# Fitting a helical minibinder to ATP synthase subunit delta

A protein surface that mixes hydrocarbon with charge poses a double problem. A binder must cover the nonpolar side chains closely enough to displace water, while leaving the charged groups solvated or suitably paired. The site considered here, on ATP synthase subunit delta from Exiguobacterium sp., is such a surface: mostly helical, with leucine, valine and phenylalanine lying among glutamate and aspartate.

Target sequence: MNASLAKRYAKALFDLAREQGTLDQVEAEVRLLDEVLHATPELMDLLTNPAVSDSELAQLLKDSFGDMTAIVVNTLLVMVENDRAAEVRALPRYVRELINDYRGIAEGIVTSAYPLSATDLKDVELVFGQKLGKTLQLKNVVDEEVIGGLRVQVGYTTYDDTIETKLTRLERELLNA

The starting minibinder has 63 residues and meets the target mainly through its first helix.

Starting sequence: MSEREEELIRLLAEFIREFIEFIKAGRDEEFAEAVRVGQALSSDPIEAFYKIFELVRELRRRR

Predicted structure:
């Protein structure tokens, strides 16, 4: 899969959504598209099947996603017309990355041995947000094999140990206050 | 493309539309259960889709 080609389509869609003032709607729709693509591998199987004509693929996309905004649906249709149907799987991620960057938001995952409270999660988001100069939105994933610490992944960067040390110091300060 | 293959494509599109509606309603886990049940009841993909849609129709009545 050629990631640079999907980025071009994502940039075009993002620019149109920004110009039209529809970034919120487009963000919600690409999240839905991503979820469908993940849960329904049969769709990508058809999109990449050389026995299925472009007109059949276009009809499938219109029938499946036709209630979405026109710029989202048209982006998918143009990708099929330009023989880039295989790049559809990556499109939602790149669009979300562009929208998040525009808004100063970074998404990520915090892995911990047990579920973090809402307060602990917010503390992790604030500490790492200051380090990155961004507003973080972290999803907590529990992995009982993570011993005595937190693993935070934002984009391609993984932070370990340093956050554990800072949270341990902060917890000591709160307990001694 | 055969009439069977055309029907499978139509059913897939309808499946995706229903799935999106359940995601929007916050009921995607109920939808996933209907999919698991429908697939368990039929080895034929077309029959599985129709069983899934029957289960989904019942879920919509329970709103």
């Amino acid at each position: 899969m050629n990631a640079s080609l999907a980025k071009r389509y994502a940039k075009a869609l993002f620019d149109l959504a920004r110009e039209q003032g529809t970034l919120d709607q487009v963000e919600a729709e690409v999240r839905l598209l991503d979820e469908v693509l993940h849960a329904t591998p049969e769709l990508m199987d058809l999109l990449t099947n050389p026995a299925v004509s472009d007109s059949e693929l276009a009809q499938l996309l219109k029938d499946s996603f036709g209630d979405m905004t026109a710029i989202v649906v048209n982006t998918l249709l143009v990708m099929v017309e330009n023989d880039r149907a295989a790049e559809v799987r990556a499109l939602p991620r790149y669009v979300r990355e562009l929208i998040n960057d525009y808004r100063g938001i970074a998404e990520g995952i915090v892995t911990s041995a047990y579920p973090l409270s809402a307060t602990d999660l917010k503390d992790v988001e604030l500490v790492f947000g200051q380090k990155l100069g961004k507003t973080l939105q972290l999803k907590n994933v529990v992995d009982e094999e993570v011993i005595g610490g937190l693993r935070v992944q934002v984009g391609y960067t993984t932070y370990d140990d340093t956050i554990e040390t800072k949270l341990t110091r902060l917890e000591r300060e709160l307990l001694n206050a | 493309m055969s009439e069977r293959e055309e029907e499978l494509i139509r059913l897939l599109a309808e499946f995706i539309r229903e799935f999106i509606e359940f995601i929007k309603a916050g009921r995607d886990e109920e939808f996933a259960e209907a999919v698991r049940v429908g697939q368990a009841l039929s080895s034929d993909p077309i029959e599985a889709f129709y069983k899934i849609f029957e289960l989904v129709r019942e879920l919509r009545r329970r709103r």

Every effect described comes from a computed assessment of a predicted interface, so neither structures nor outcomes are measurements. Each variant is compared with its parent, the best design up to that point, and all mutations are in the binder.

## Phe19 to Arg, Asp28 to Gly and Gln39 to Arg

Phe19, on helix 1, rests against target Val36 and Ala39. On helix 2, Asp28 lies near the like charge of target Glu35, while Gln39 has no consistent contact.

The combination is predicted to be severely damaging. No reliable binding arrangement emerges, so the mutations cannot be judged separately. Lost aromatic packing and a helix loosened by glycine are both possible causes.

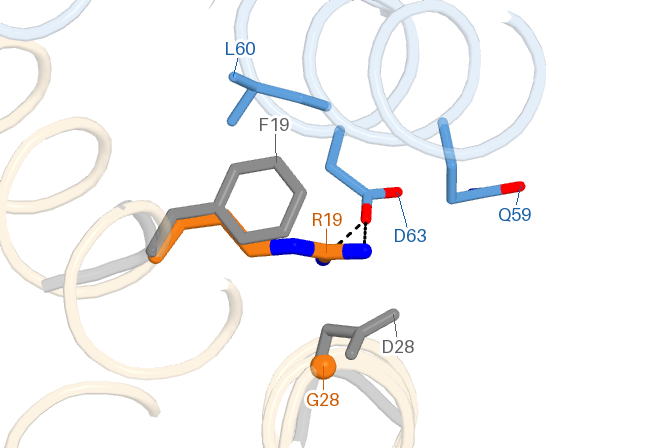
Phe19 to Arg and Asp28 to Gly, with the parent overlaid on the new pose near target Gln59, Leu60 and Asp63; old side chains are gray, new ones orange and target residues blue. Each close-up shows one of several predicted models, with close polar atoms joined by dashes; a bond that most other predictions lack is treated as absent in the text.

## Phe19 to Tyr

This mutation adds a hydroxyl to the ring that meets target Val36 and Ala39. The predicted effect is negative, and the binder's placement becomes uncertain. A polar group may be costly beside these nonpolar residues, although there is no dependable structure to confirm it.

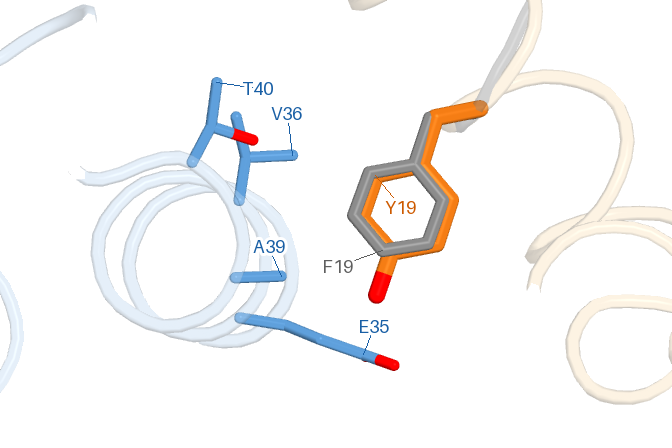
Phe19 to Tyr beside target Glu35, Val36, Ala39 and Thr40.

## Ala13 to Lys

Ala13, in the middle of helix 1, touches target Asp63. Lysine here is predicted to be strongly deleterious, and leaves the complex without a well-defined geometry. A nearby carboxylate does not guarantee a salt bridge: where a methyl group already reaches the target, the long lysine chain probably has too little room.

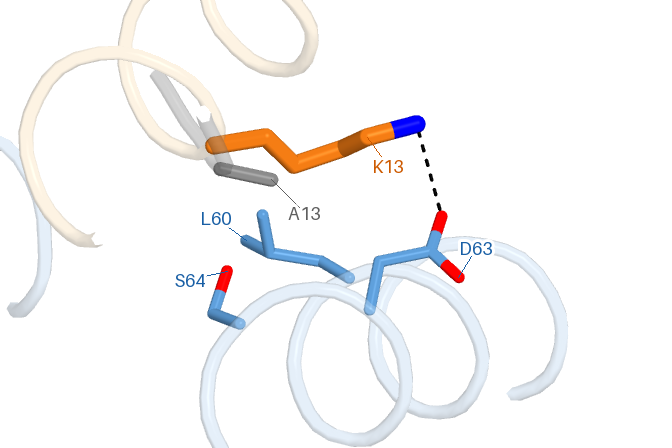
Ala13 to Lys beside target Leu60, Asp63 and Ser64.

## Ala13 to Pro

The same alanine facing target Asp63 now becomes proline. This variant outperforms the starting design in silico and becomes the parent.

Pro13 keeps the Asp63 contact and also reaches target Leu60. Binder Glu5 gains packing against target Leu46 and a hydrogen bond to target Asn49, although other contacts lapse, including that of binder Ile16 with target Leu43. Proline usually strains a helix because it lacks a backbone amide hydrogen. Here its compact ring, or a small adjustment of the helix, may repay that cost.

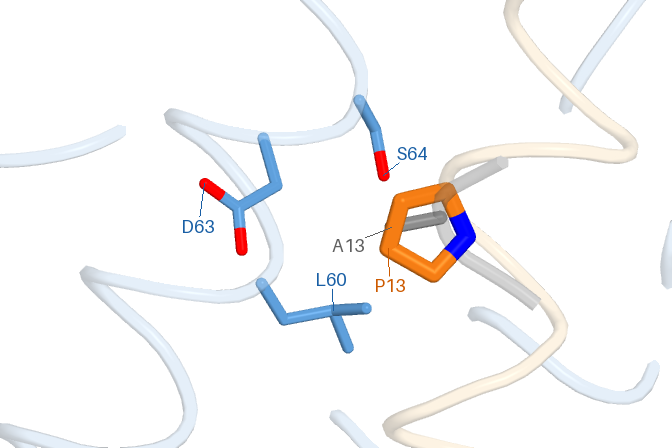
Ala13 to Pro with target Leu60, Asp63 and Ser64.

## Phe19 to Arg

In the proline-containing parent, arginine replaces the ring lying against target Val36 and Ala39. The mutation is predicted to be damaging. Arg19 only grazes Ala39, and binder Met1 loses its contacts with target Val52 and Glu56. Reduced nonpolar packing is a plausible explanation in this background.

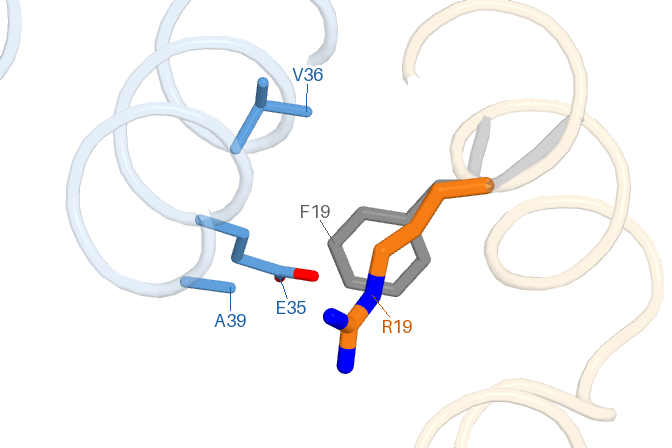
Phe19 to Arg near target Glu35, Val36 and Ala39.

## Arg57 to Glu

Arg57 sits on helix 3 and has no lasting contact with the target. Reversing its charge is predicted to be neutral, and the parent is retained. Glu57 likewise stays out of the interface, which probably explains why either charge serves.

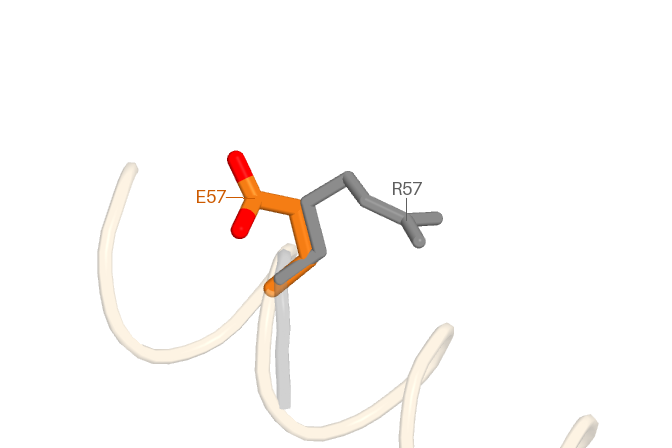
Arg57 to Glu, with no target residue close enough to draw.

## Arg17 to Ser

Arg17, on helix 1, donates a hydrogen bond to the backbone of target Asp63. Shortening it to serine is predicted to be tolerated, with no gain to carry forward. Ser17 makes no persistent contact, so the hydrogen bond appears dispensable, perhaps because water can satisfy the same backbone group.

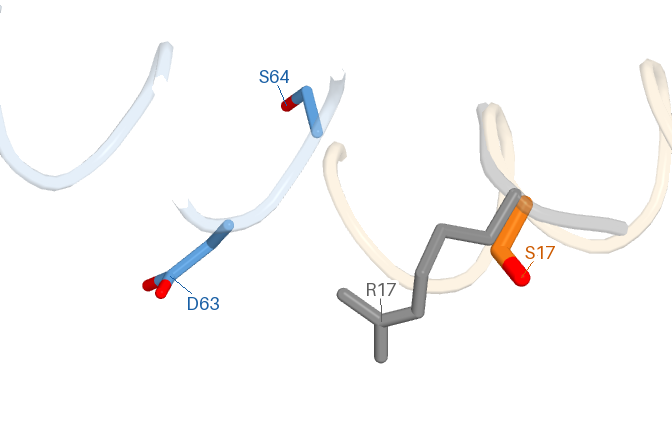
Arg17 to Ser near target Asp63 and Ser64.

## Ile9 to Met, Leu12 to Arg and Ile16 to Trp

These residues occupy successive turns of helix 1. Ile9 touches target Leu46, Leu12 meets target Glu42 and Leu43, and Ile16 sits among target Val36, Ser64 and Phe65.

The variant underperforms by a wide margin in silico, and no trustworthy placement is found. Introducing a charge and a bulky indole into a closely fitted nonpolar face probably disrupts it, but the share of each mutation is unknown.

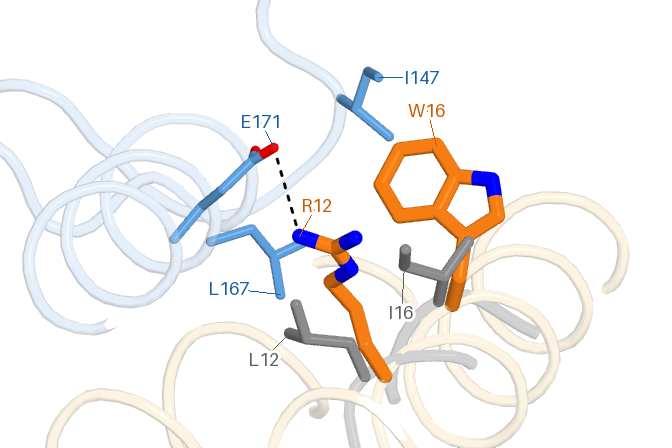
Leu12 to Arg and Ile16 to Trp, with the parent overlaid on the new pose near target Ile147, Leu167 and Glu171.

## Leu8 to Tyr, Pro13 to Ala and Phe19 to Arg

On helix 1, Leu8 only brushes target Glu42 and Leu46. Pro13 contacts target Leu60 and Asp63, and Phe19 covers target Val36 and Ala39.

The predicted effect is positive, and all three mutations pass into the new parent. Tyr8 lies against target Leu46, Ala13 retains Asp63, and Arg19 rests on Ala39. Binder Ile9 and Leu12 gain contact with target Leu60, and binder Ile16 recovers target Leu43.

Arg19 alone is unfavorable in the previous parent, and Ala13 reverses an earlier gain, so the result shows how much context can matter. The larger ring at position 8 and a more regular helix may together seat the binder better, but no variant isolates the contribution of Tyr8.

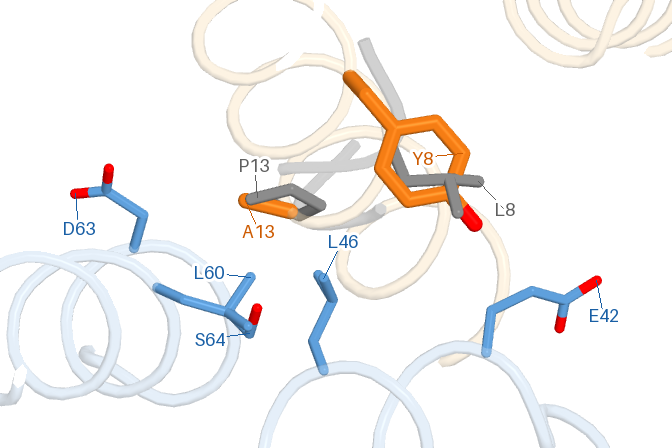
Pro13 to Ala and Leu8 to Tyr with target Glu42, Leu46, Leu60, Asp63 and Ser64.

## Ile9 to Val, Ala13 to Thr and Ile20 to Val

In this parent, Ile9 contacts target Leu60 and Ala13 contacts target Asp63. Farther along helix 1, Ile20 fits against target Leu32, Val36 and Phe65.

Together the mutations are predicted to be highly deleterious. Val9 touches target Leu46 and Leu60, and Thr13 still meets Asp63, but Val20 keeps only Leu32. Binder Tyr8 and Ile16 also lose target Leu46 and Val36, respectively. Thinner packing may combine with the low helix propensity of threonine to produce the loss.

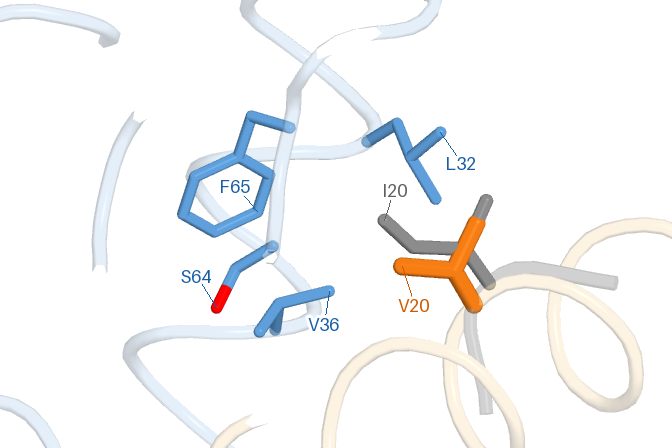
Ile20 to Val in the triple variant, with target Leu32, Val36, Ser64 and Phe65.

## Leu12 to Phe, Ala13 to Trp and Ile20 to Tyr

Aromatic rings replace Leu12, which touches target Glu42, Leu46 and Leu60; Ala13, which touches target Asp63; and Ile20, which touches target Leu32, Val36 and Phe65.

The predicted effect is strongly negative. Yet the rings make extensive contacts: Trp13 reaches target Leu43, Leu46, Leu60, Leu61 and Ser64, and Tyr20 forms a hydrogen bond to target Asp67. Meanwhile binder Met1, Tyr8 and Ile9 lose their former partners, and binder Glu21 approaches the like charge of Asp67. The contacts alone do not explain so large a decline, though the added bulk may keep the helix from settling.

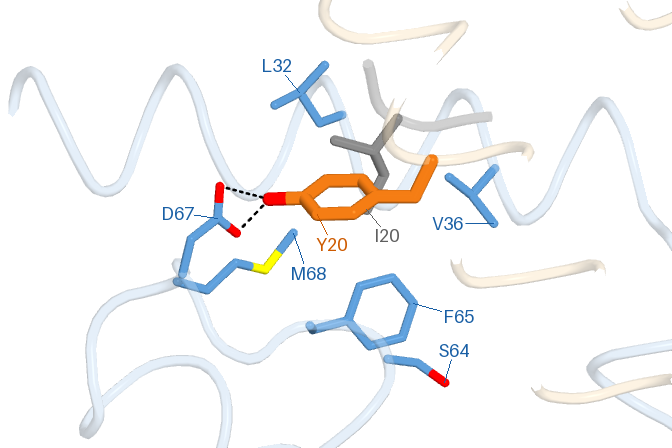
Ile20 to Tyr among target Leu32, Val36, Ser64, Phe65, Asp67 and Met68.

## Ile20 to Val

This single mutation removes one carbon from the side chain that spans target Leu32, Val36 and Phe65. It is predicted to be deleterious. Val20 again retains only Leu32, and the contacts of binder Tyr8 with target Leu46 and binder Ile16 with target Val36 again disappear. The extra reach of isoleucine seems necessary to fill this nonpolar patch.

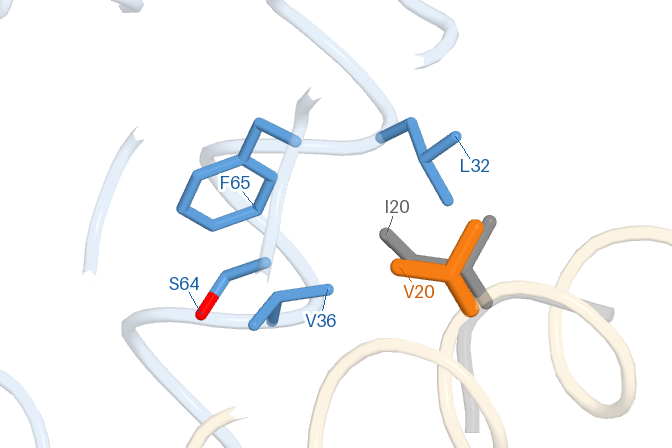
Ile20 to Val alone, with target Leu32, Val36, Ser64 and Phe65.

## Arg19 to Tyr, Glu21 to Ala and Ala32 to Glu

Arg19 leans on target Ala39, whereas Glu21 on helix 1 and Ala32 on helix 2 have no regular partner on the target. The variant underperforms the parent in silico.

Tyr19 preserves the Ala39 contact, and Ala21 makes none. Binder Glu32 and Asp28 now both lie near target Glu35. Repulsion among these carboxylates is a reasonable explanation, although an effect of the tyrosine cannot be excluded.

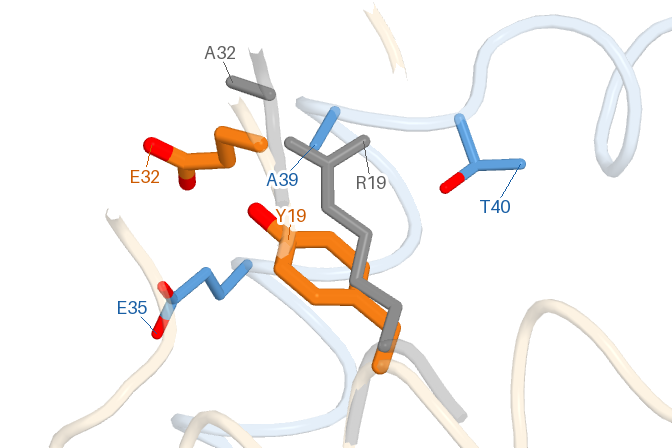
Arg19 to Tyr and Ala32 to Glu near target Glu35, Ala39 and Thr40.

## Leu12 to Lys

Leu12 touches both the acidic Glu42 and the nonpolar Leu46 and Leu60 of the target. Lysine in its place is predicted to be damaging.

The binder adopts a different pose, in which Lys12 contacts target Val36 and Ser64, donates a hydrogen bond to the Ser64 backbone and forms a salt bridge with target Asp67. The rearrangement suggests that the original leucine-lined position accommodates a charge poorly, and that the new polar bonds do not compensate.

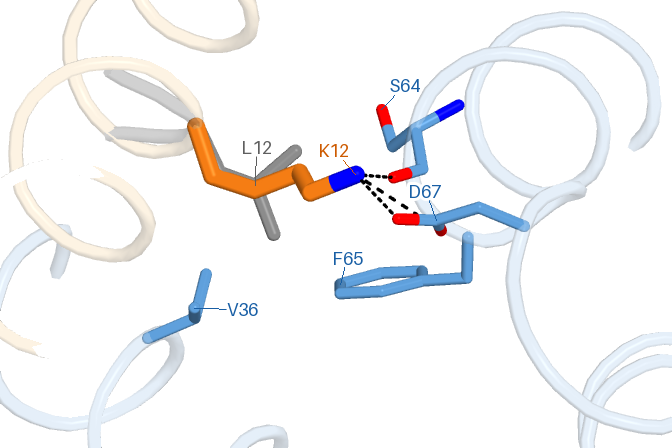
Leu12 to Lys, with the parent overlaid on the new pose near target Val36, Ser64, Phe65 and Asp67.

## Ile9 to Met

Ile9, which meets target Leu60, is exchanged for a longer, unbranched side chain. The predicted effect is negligible, and the parent keeps isoleucine. Met9 holds Leu60 and extends to target Glu56, suggesting some freedom of nonpolar shape here. This also points toward Arg12 or Trp16 as the trouble in the earlier variant containing Met9, although its parent was different.

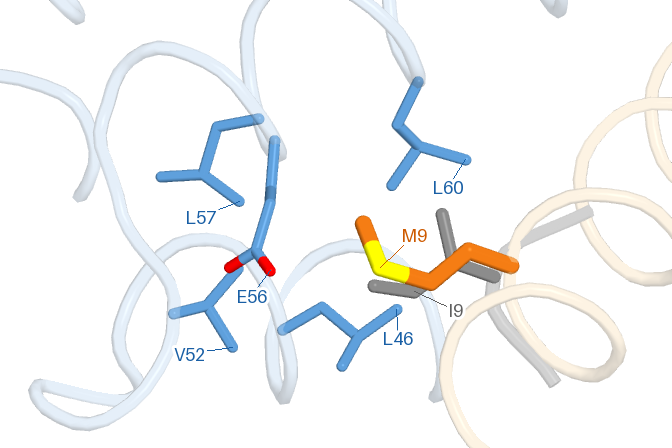
Ile9 to Met with target Leu46, Val52, Glu56, Leu57 and Leu60.

## Tyr8 to Ile, Phe15 to Tyr and Arg19 to Leu

Along one flank of helix 1, Tyr8, Phe15 and Arg19 contact target Leu46, Thr40 and Ala39, respectively. Replacing all three has a negative predicted effect.

Ile8 has no stable contact, Tyr15 only skims Thr40, and Leu19 lightly brushes target Val36, Ala39 and Thr40. Binder Ile9 and Leu12 also lose target Leu60. The flank appears to loosen as a whole, with no single mutation identifiable as the cause.

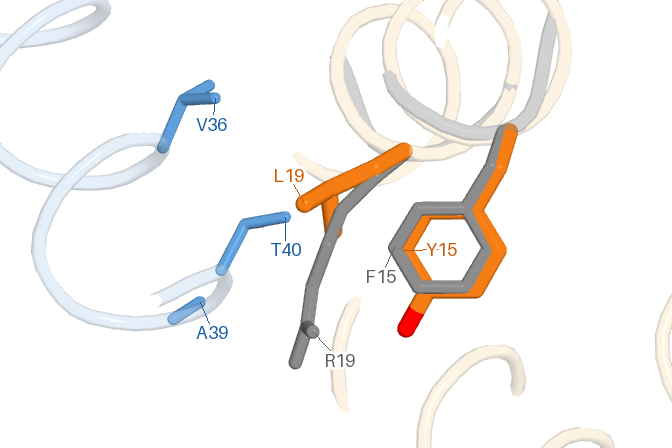
Arg19 to Leu and Phe15 to Tyr near target Val36, Ala39 and Thr40.

## Ala13 to Lys, Ile16 to Val and Ile23 to Val

Ala13 faces target Asp63, and Ile16 nestles among target Val36, Leu43, Ser64 and Phe65. Near the end of helix 1, Ile23 meets target Leu32 and Glu35.

This variant is predicted to be severely damaging. The binder shifts, so that Lys13 forms a salt bridge with target Glu56, Val16 moves toward target Leu46 and Leu60, and Val23 meets target Glu35 and Val36. As before, lysine may not fit at position 13, and the shorter valines may hold the original register less well.

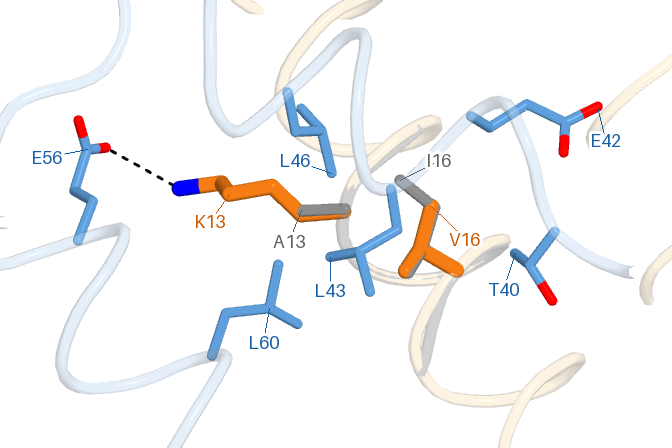
Ile16 to Val and Ala13 to Lys, with the parent overlaid on the new pose near target Thr40, Glu42, Leu43, Leu46, Glu56 and Leu60.

## Glu6 to Arg

Glu6, early in helix 1, has no sustained contact with the target. The charge reversal is predicted to be slightly beneficial, and it is kept.

Arg6 has no steady partner either, although binder Ile9 gains target Leu46, binder Lys24 gains target Leu32, and binder Leu12 loses target Leu60. Direct contacts do not explain the gain. Glu6 approaches target Glu56 in some other variants, so relief of longer-range repulsion is one possibility.

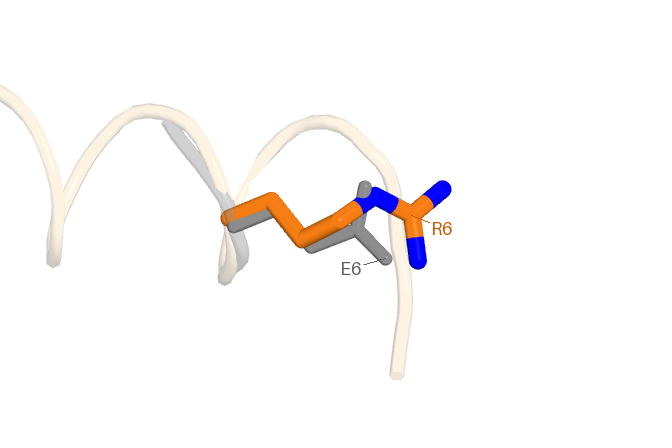
Glu6 to Arg, with no target residue near enough to show.

## The design with Glu6 to Arg, Leu8 to Tyr and Phe19 to Arg

The best design overall carries these three mutations, with alanine restored at position 13. It outperforms the starting design by a wide margin in silico, and its interface is predicted with confidence.

Final sequence: MSEREREYIRLLAEFIRERIEFIKAGRDEEFAEAVRVGQALSSDPIEAFYKIFELVRELRRRR

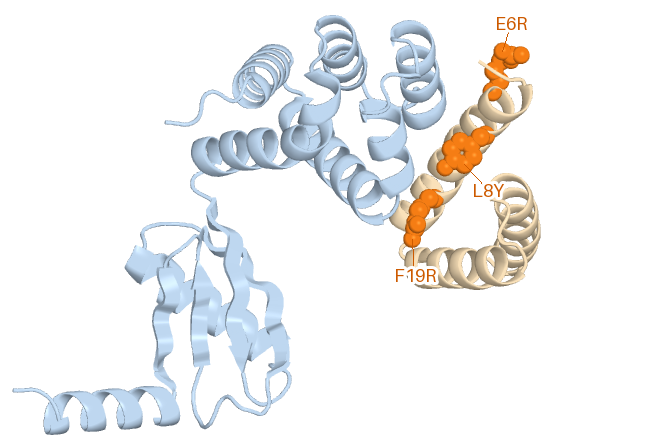
The whole final complex, with the target pale blue, the binder pale orange and side chains that differ from the start as orange spheres.

## What this target wants from a binder

The predictions favor a helix with a stripe of medium-sized nonpolar side chains. Binder Ile16 and Ile20 cover the patch around target Val36 and Phe65, and Ile23 extends the stripe over target Leu32. Binder positions 9 and 12 serve the region around target Leu46 and Leu60, with isoleucine or methionine accepted at 9 and leucine preferred at 12. Position 13 favors a compact residue, alanine or proline.

On the flank, the best design places Tyr8 against target Leu46 and Phe15 against target Thr40, while the preference at position 19 appears to depend on the surrounding sequence. Arginine is slightly favored over glutamate at position 6, and the hydrogen bond from binder Arg17 seems optional.

The predictions disfavor shortening Ile20, placing lysine at 12 or 13, and crowding the central stripe with several aromatic rings. Added negative charge near target Glu35 is also suspect. Acidic as this site is, the modelled salt bridges do not make up for disturbing its close nonpolar fit.